Scientist: The target is an alpha-L-rhamnosidase C-terminal domain-containing protein from Streptomyces: MVRRSRPAAVRWFHSGLVGIRQAPGKAGYRELVIDPRPVGGLTRAEGSYHTPYGLVSARWVREKGRFRLDVGLPPNTTAQVRVPTAGRKAQVTGDGAVFQGIRGARATYGVASGRHGFVGYDGEGR

The starting design is a 75-residue minibinder: QNKNNPMRLIIYYEDPNLYMRVDIRVFSDDPDDFEIIYYEVLKGNDSDYSEEEYYEIAKEIVRELLKEVKEEEEQ

Structure prediction before any mutation:
């Protein structure tokens, strides 16, 4: 697979491959975005970040065109979770995730504190 | 940048010749600004590599993956 460079358009402070970051224009890590980047060669990644509200965590596993994502949010936080789905809705495991729309290859869900699970799709058989 | 509160990551990298778990701290969005805490070769096809050689392989894998993430975020 040949990788190609892409132009800069987005702020660089995406905390690694699980994509935990503050929502744009916010501070204190109360409102978050989780935007995982399942780049080639990786079958699984896990990450965490300490916030003033507690530990934010995300982990994903990639299997045969499916992408399983689990996130954990501390009390008093919210997040937008951007699930790689190749333009479809994700499967949501459990209650509390609110569908917010599809943009490109990602479906976005709003979540509050607690644990939330998703199954997405990566569009290719990797 | 938040040098005092790094992102902690655990990755599992696999290709036909290598399966490796790497625990890292990432200090910024610079693909070179990370530290390996621990690595473990779970499956390897070549026993001639030393510990130092596997460590350098792990660093290169992490660097390239962080670089790829940065390039995807720039689109």

How does it sit?

Colleague: Every structure and binding effect here, however plausible, is computed rather than measured. The binder's first strand pairs with the target's backbone, with Arg8, Ile10, Tyr12 and Glu14 hydrogen-bonding along the stretch from target Ser48 to Gly41. Binder Met7, Leu9, Ile11 and Tyr13 add side-chain packing. The helix covers target Leu17, Val39 and Leu42, while loop residues Asn5 and Asp29 meet the target's aromatic rings.

Scientist: What's the effect on binding of changing tyrosine 12 to alanine, glutamate 14 to arginine, glutamate 72 to glutamine and glutamate 73 to aspartate?

Colleague: Neutral, as predicted, so the start remains our reference. Both strand positions keep their backbone bonds, which need no particular side chain. On the helix, Gln72 hydrogen-bonds to target Arg37, and position 73 trades packing against target His14 for a salt bridge with that arginine.

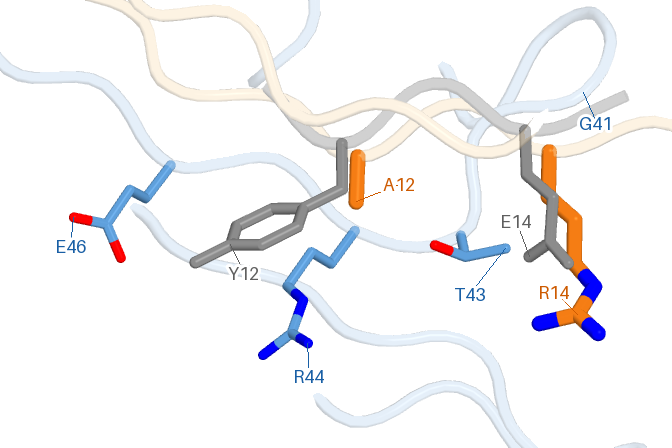
Tyrosine 12 to alanine and glutamate 14 to arginine, with old side chains gray, new ones orange, and target Gly41, Thr43, Arg44 and Glu46 blue. Each close-up shows one of several predicted models, with close polar atoms joined by dashes; the text counts only contacts that most of the models share.

Scientist: Is binding better after changing isoleucine 10 to threonine?

Colleague: Not better; predicted to be about the same. The binder shifts, but this strand position keeps its backbone bond to target Glu46. Threonine is also beta-branched, which generally suits strands.

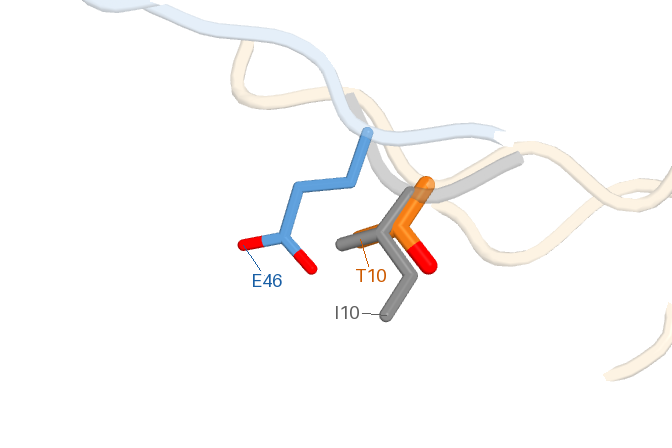
Isoleucine 10 to threonine, beside target Glu46.

Scientist: How does isoleucine 10 to threonine with glutamate 74 to glutamine affect affinity?

Colleague: It probably leaves it unchanged, by the prediction. The binder moves and Thr10 rests against target Glu46, while helix position 74 has no lasting contact either way.

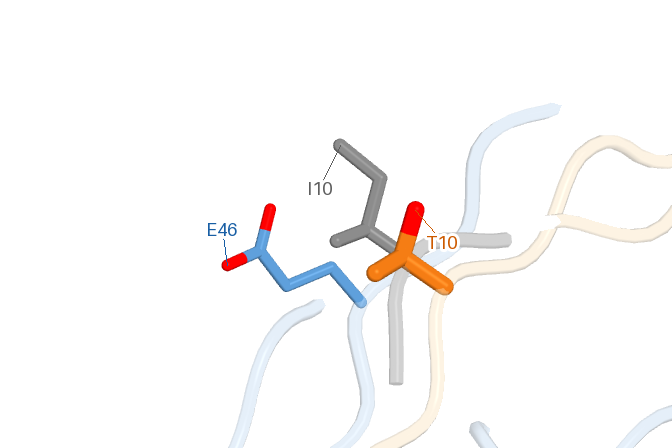
Isoleucine 10 to threonine in this design, with target Glu46.

Scientist: What's the effect of proline 6 to glutamine?

Colleague: Negative, in the prediction. This loop proline only grazes target Tyr49, yet without it the binder cannot be placed reliably. Its rigidity may shape the entry to the first strand.

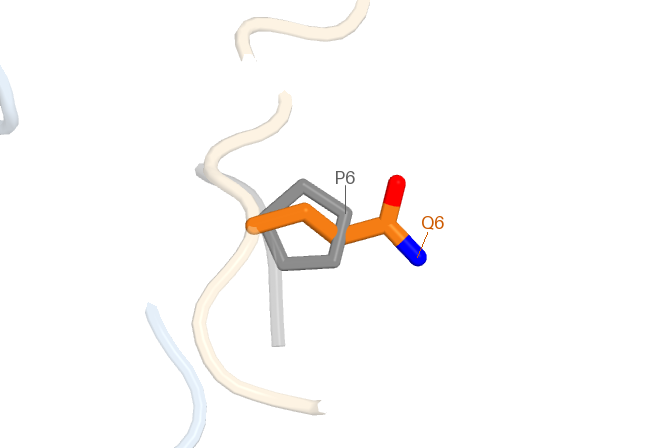
Proline 6 to glutamine, with no target residue near enough to draw.

Scientist: Does glutamate 68 to asparagine make binding better?

Colleague: No, modelled binding is much the same. Glu68, on the helix, touches target Val39 and hydrogen-bonds to the Gly40 backbone. In a shifted pose, Asn68 instead bonds to the backbone of target Phe13 and lies against Phe13, His14 and Ser15. Packing lost at binder Met7, Leu9 and Val69 may offset that.

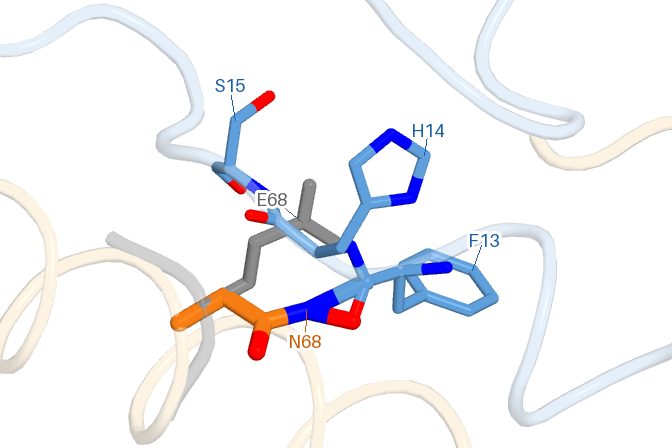
Glutamate 68 to asparagine near target Phe13, His14 and Ser15, with the old binder overlaid on the new pose.

Scientist: What happens to affinity with asparagine 5 to histidine, valine 69 to isoleucine, glutamate 72 to histidine and glutamate 74 to aspartate?

Colleague: It is predicted to fall, and no dependable pose emerges. In the reference, Asn5 hydrogen-bonds to target Tyr49 and the His50 backbone, and Val69 fits against target Leu17, Arg37 and Val39. Disturbing either could matter, but no single change can be blamed.

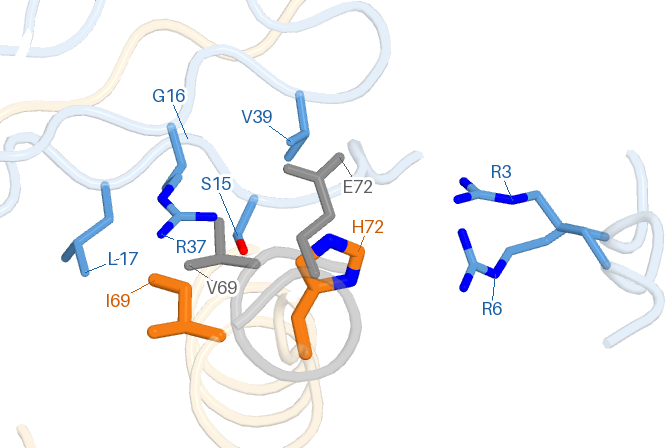
Valine 69 to isoleucine and glutamate 72 to histidine, near target Leu17, Arg37 and Val39.

Scientist: What's the effect of asparagine 5 to aspartate, tyrosine 12 to lysine, aspartate 29 to serine and glutamate 68 to arginine?

Colleague: Strongly negative for predicted binding. All four original residues touch the target, including Asp29 against target Trp12 and Phe13. The new placement is too uncertain to say which contacts survive.

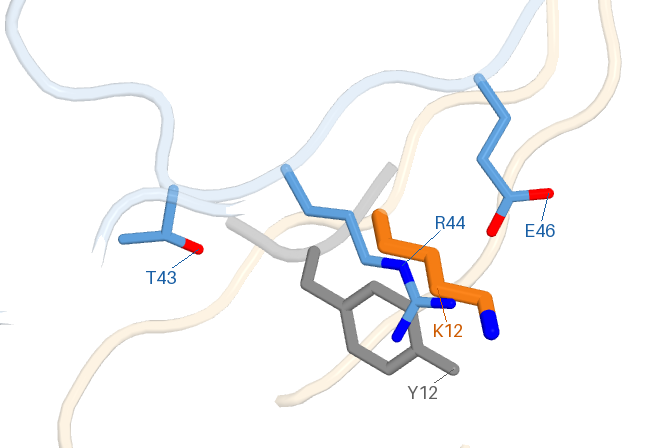
Tyrosine 12 to lysine, with target Thr43, Arg44 and Glu46.

Scientist: Is binding better after glutamine 1 to aspartate, or not?

Colleague: Not better; computed binding holds level. Neither terminal residue engages the target steadily, though the binder shifts and its Leu9 leaves target Val18.

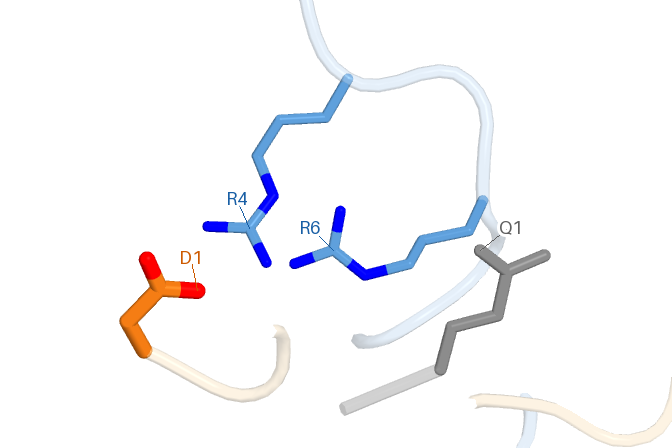
Glutamine 1 to aspartate near target Arg4 and Arg6, with the old binder overlaid on the new pose.

Scientist: How do isoleucine 10 to threonine and isoleucine 11 to leucine change affinity?

Colleague: They are predicted to raise it, and this design becomes the reference. Ile11 touches target Leu42, whereas Leu11, with the pose adjusted, reaches both Leu42 and Leu17. Thr10 keeps the backbone bond. Since threonine alone is neutral, leucine's fit to this hydrophobic patch is the likely cause, though the pair may cooperate.

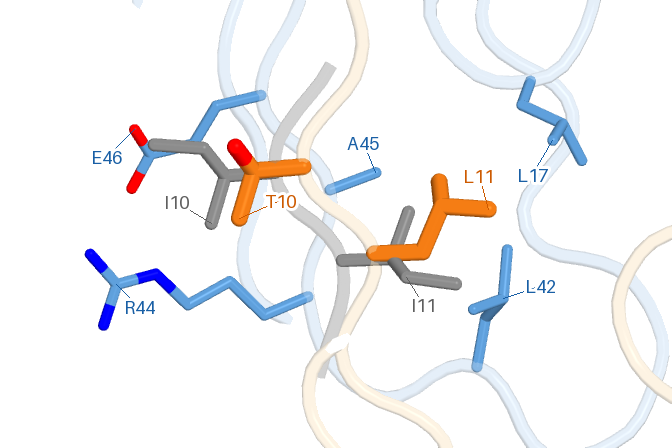
Isoleucine 11 to leucine and isoleucine 10 to threonine, with target Leu17, Leu42, Ala45 and Glu46.

Scientist: What's the effect of glutamate 68 to arginine plus glutamate 73 to glutamine?

Colleague: Negative, as modelled. Arg68 preserves the contacts with target Val39 and Gly40. Position 73 loses a hydrogen bond to target His14 and only brushes Gly16 and Arg21. That loss may matter, as may removing negative charge near the target's arginines.

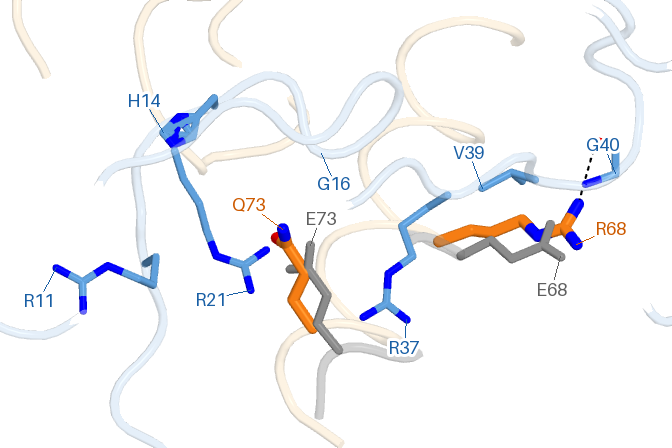
Glutamate 68 to arginine and glutamate 73 to glutamine, with target His14, Arg21, Val39 and Gly40.

Scientist: Is binding better with methionine 7 to glutamate?

Colleague: Better, yes, in the prediction, and the change joins the reference. This strand methionine lies against target Ile20 and Tyr49, while glutamate hydrogen-bonds to both the backbone and side chain of target Ser15. Its carboxylate seems to find polar partners worth more than the lost packing.

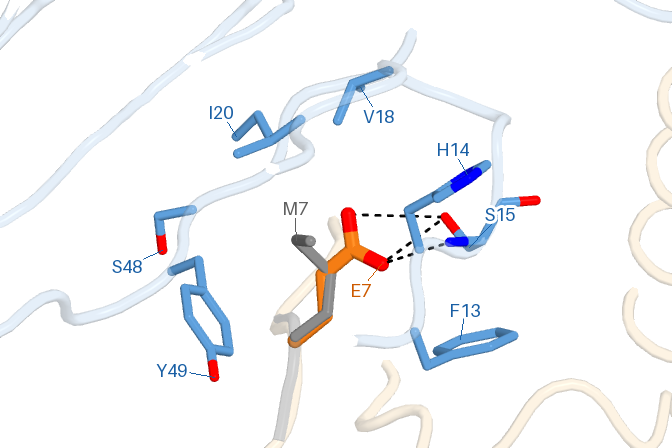
Methionine 7 to glutamate, with target Ser15, Ile20 and Tyr49.

Scientist: How does affinity respond to aspartate 29 to proline and leucine 65 to serine?

Colleague: Predicted affinity hardly moves. Pro29 still meets target Phe13. On the helix, the smaller Ser65 gives up most of leucine's contact with target Val39 and Leu42, while binder Val26 gains contact with target Ser15, perhaps compensating.

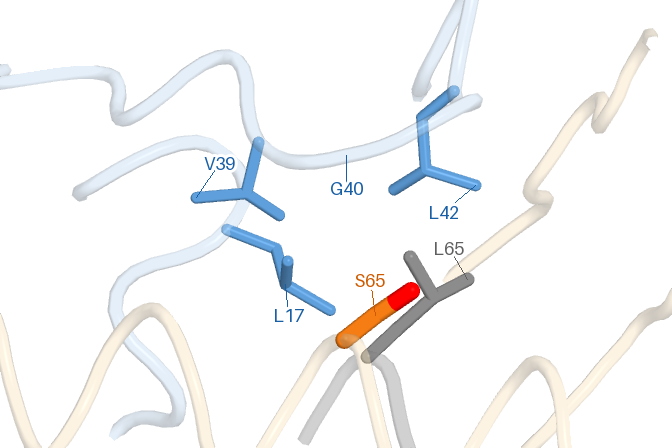
Leucine 65 to serine, with target Leu17, Val39 and Leu42.

Scientist: And the effect of valine 69 to alanine?

Colleague: Neutral, by computation. Alanine keeps target Gly16 and Leu17 but no longer reaches Arg37 or Val39, and binder Val26 again meets target Ser15. Valine's extra bulk appears dispensable.

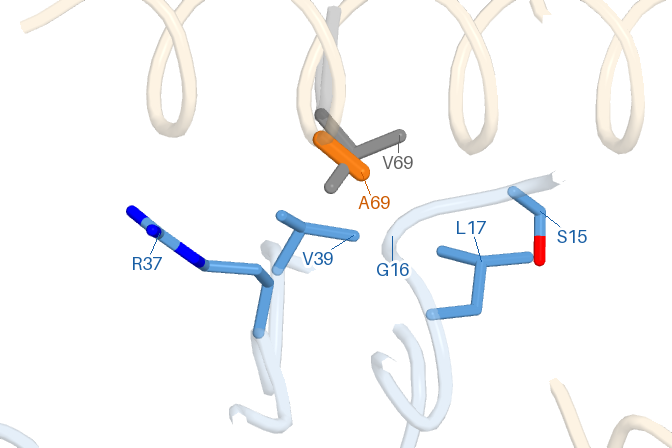
Valine 69 to alanine, with target Gly16, Leu17, Arg37 and Val39.

Scientist: Is binding better after valine 69 to glutamate and glutamate 72 to glutamine?

Colleague: No, it's predicted to be worse. Glu69 keeps valine's neighbours and adds a hydrogen bond to the target's Gly16 backbone, but binder Glu7 loses one to target Ser15. Position 72 stays peripheral. Putting a charge against target Leu17 and Val39 may cost more than the new bond repays.

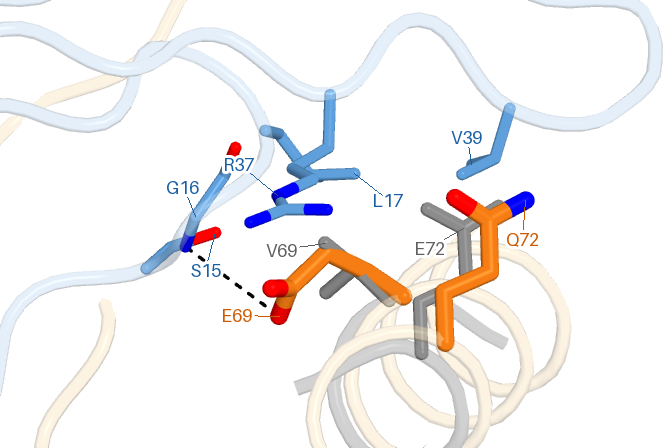
Valine 69 to glutamate and glutamate 72 to glutamine, with target Gly16, Leu17, Arg37 and Val39.

Scientist: What do glutamate 14 to aspartate and serine 28 to lysine do to affinity?

Colleague: They are expected to lower it sharply. Asp14 keeps the backbone bond to target Gly41 and adds contact with Thr43, and loop residue Lys28 leans on target Phe13, which serine scarcely reaches. The binder shifts and its Leu65 loses target Val39, but the contacts don't explain so large a drop.

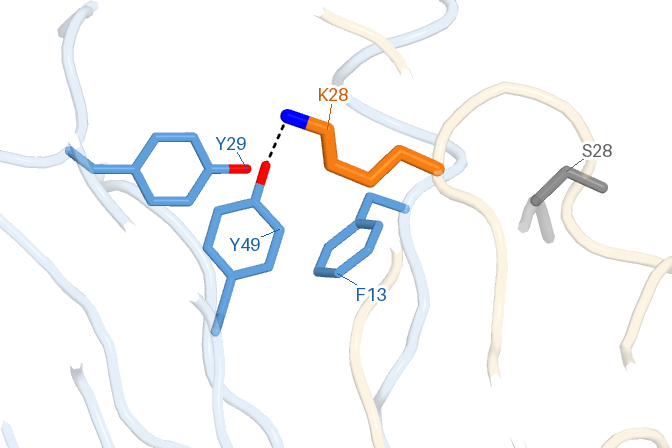
Serine 28 to lysine near target Phe13, Tyr29 and Tyr49, with the old binder overlaid on the new pose.

Scientist: What's the effect of glutamate 14 to tyrosine with glutamate 72 to tryptophan?

Colleague: Negative, according to the prediction. Tyr14 retains the backbone bond, Trp72 settles against target Arg37, and binder Leu9 gains target Leu17 and Gly47. Those contacts offer no clear reason for the decline.

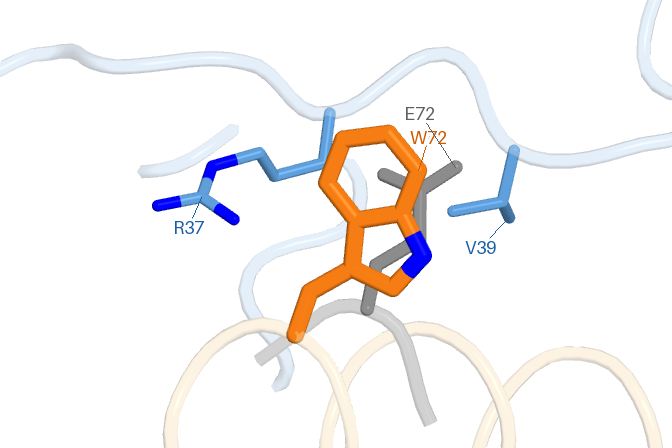
Glutamate 72 to tryptophan, with target Arg37 and Val39.

Scientist: Is binding better with isoleucine 36 to valine, glutamate 64 to lysine, leucine 65 to serine and glutamate 72 to leucine?

Colleague: Yes, predicted binding improves, and all four enter the reference. Position 36, in the third strand, and position 64, on the helix, make no lasting target contact. Position 65 moves from target Val39 and Leu42 to Leu17, and Leu72 rests against target Arg37. Binder Leu9, Leu11 and Tyr13 gain contacts with target Leu17, Ala45 and Leu42, respectively. The strand may be seating more closely, but the credit belongs to the group.

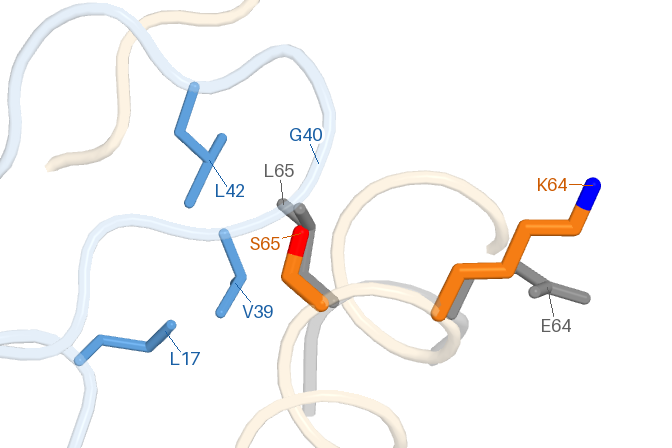
Leucine 65 to serine and glutamate 64 to lysine, with target Leu17, Val39 and Leu42.

Scientist: How does aspartate 29 to proline alone change affinity?

Colleague: It probably leaves it unchanged, as modelled, so the reference stands. The loop's contact moves from target Phe13 to Trp12. Binder Leu9 gains target Gly47, while binder Glu73 loses a salt bridge with target Arg21.

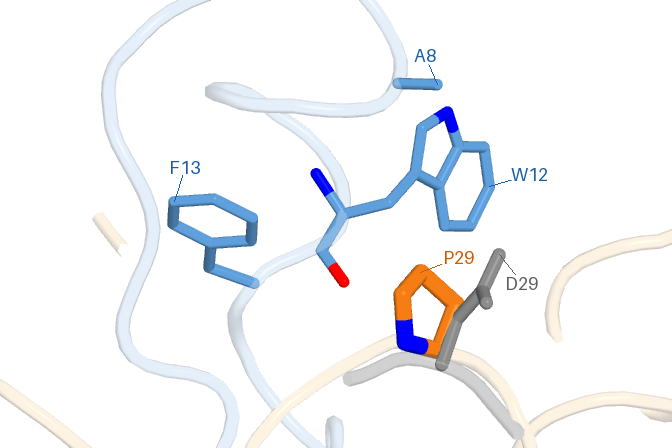
Aspartate 29 to proline, with target Ala8, Trp12 and Phe13.

Scientist: Which design is best overall?

Colleague: The current reference, carrying Glu7, Thr10, Leu11, Val36, Lys64, Ser65 and Leu72. It is predicted to bind far better than the start, with a confidently modelled interface: QNKNNPERLTLYYEDPNLYMRVDIRVFSDDPDDFEVIYYEVLKGNDSDYSEEEYYEIAKEIVRKSLKEVKELEEQ

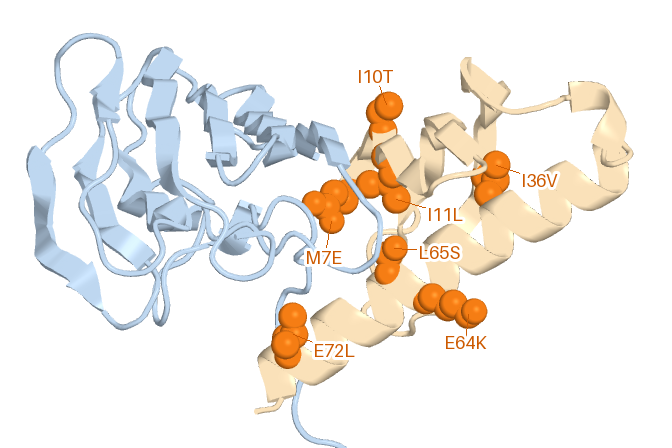
The whole final complex, with the target pale blue, the binder pale orange and side chains that differ from the start as orange spheres.

Scientist: So what does this target want from a binder?

Colleague: The predictions favor a strand whose positions 8, 10, 12 and 14 pair with the target's backbone between Ser48 and Gly41. Between them, they favor hydrophobic side chains, with binder Leu9, Leu11 and Tyr13 covering the patch around target Leu17 and Leu42. Polar anchors lie at one end: glutamate at 7 for target Ser15, and the retained Asn5 for target Tyr49 and His50.

On the helix, they favor a small nonpolar residue at 69, and keeping Glu68 by target Val39 and Gly40 and Glu73 by target Arg21. Serine at 65 and leucine at 72 are supported only as part of a group.

They argue against replacing binder Pro6 with glutamine. Less certainly, since those changes come in combinations, they discourage a charge at 69, removing both acids at 68 and 73, and replacing Glu14 alongside lysine at 28 or tryptophan at 72, even where that adds contacts.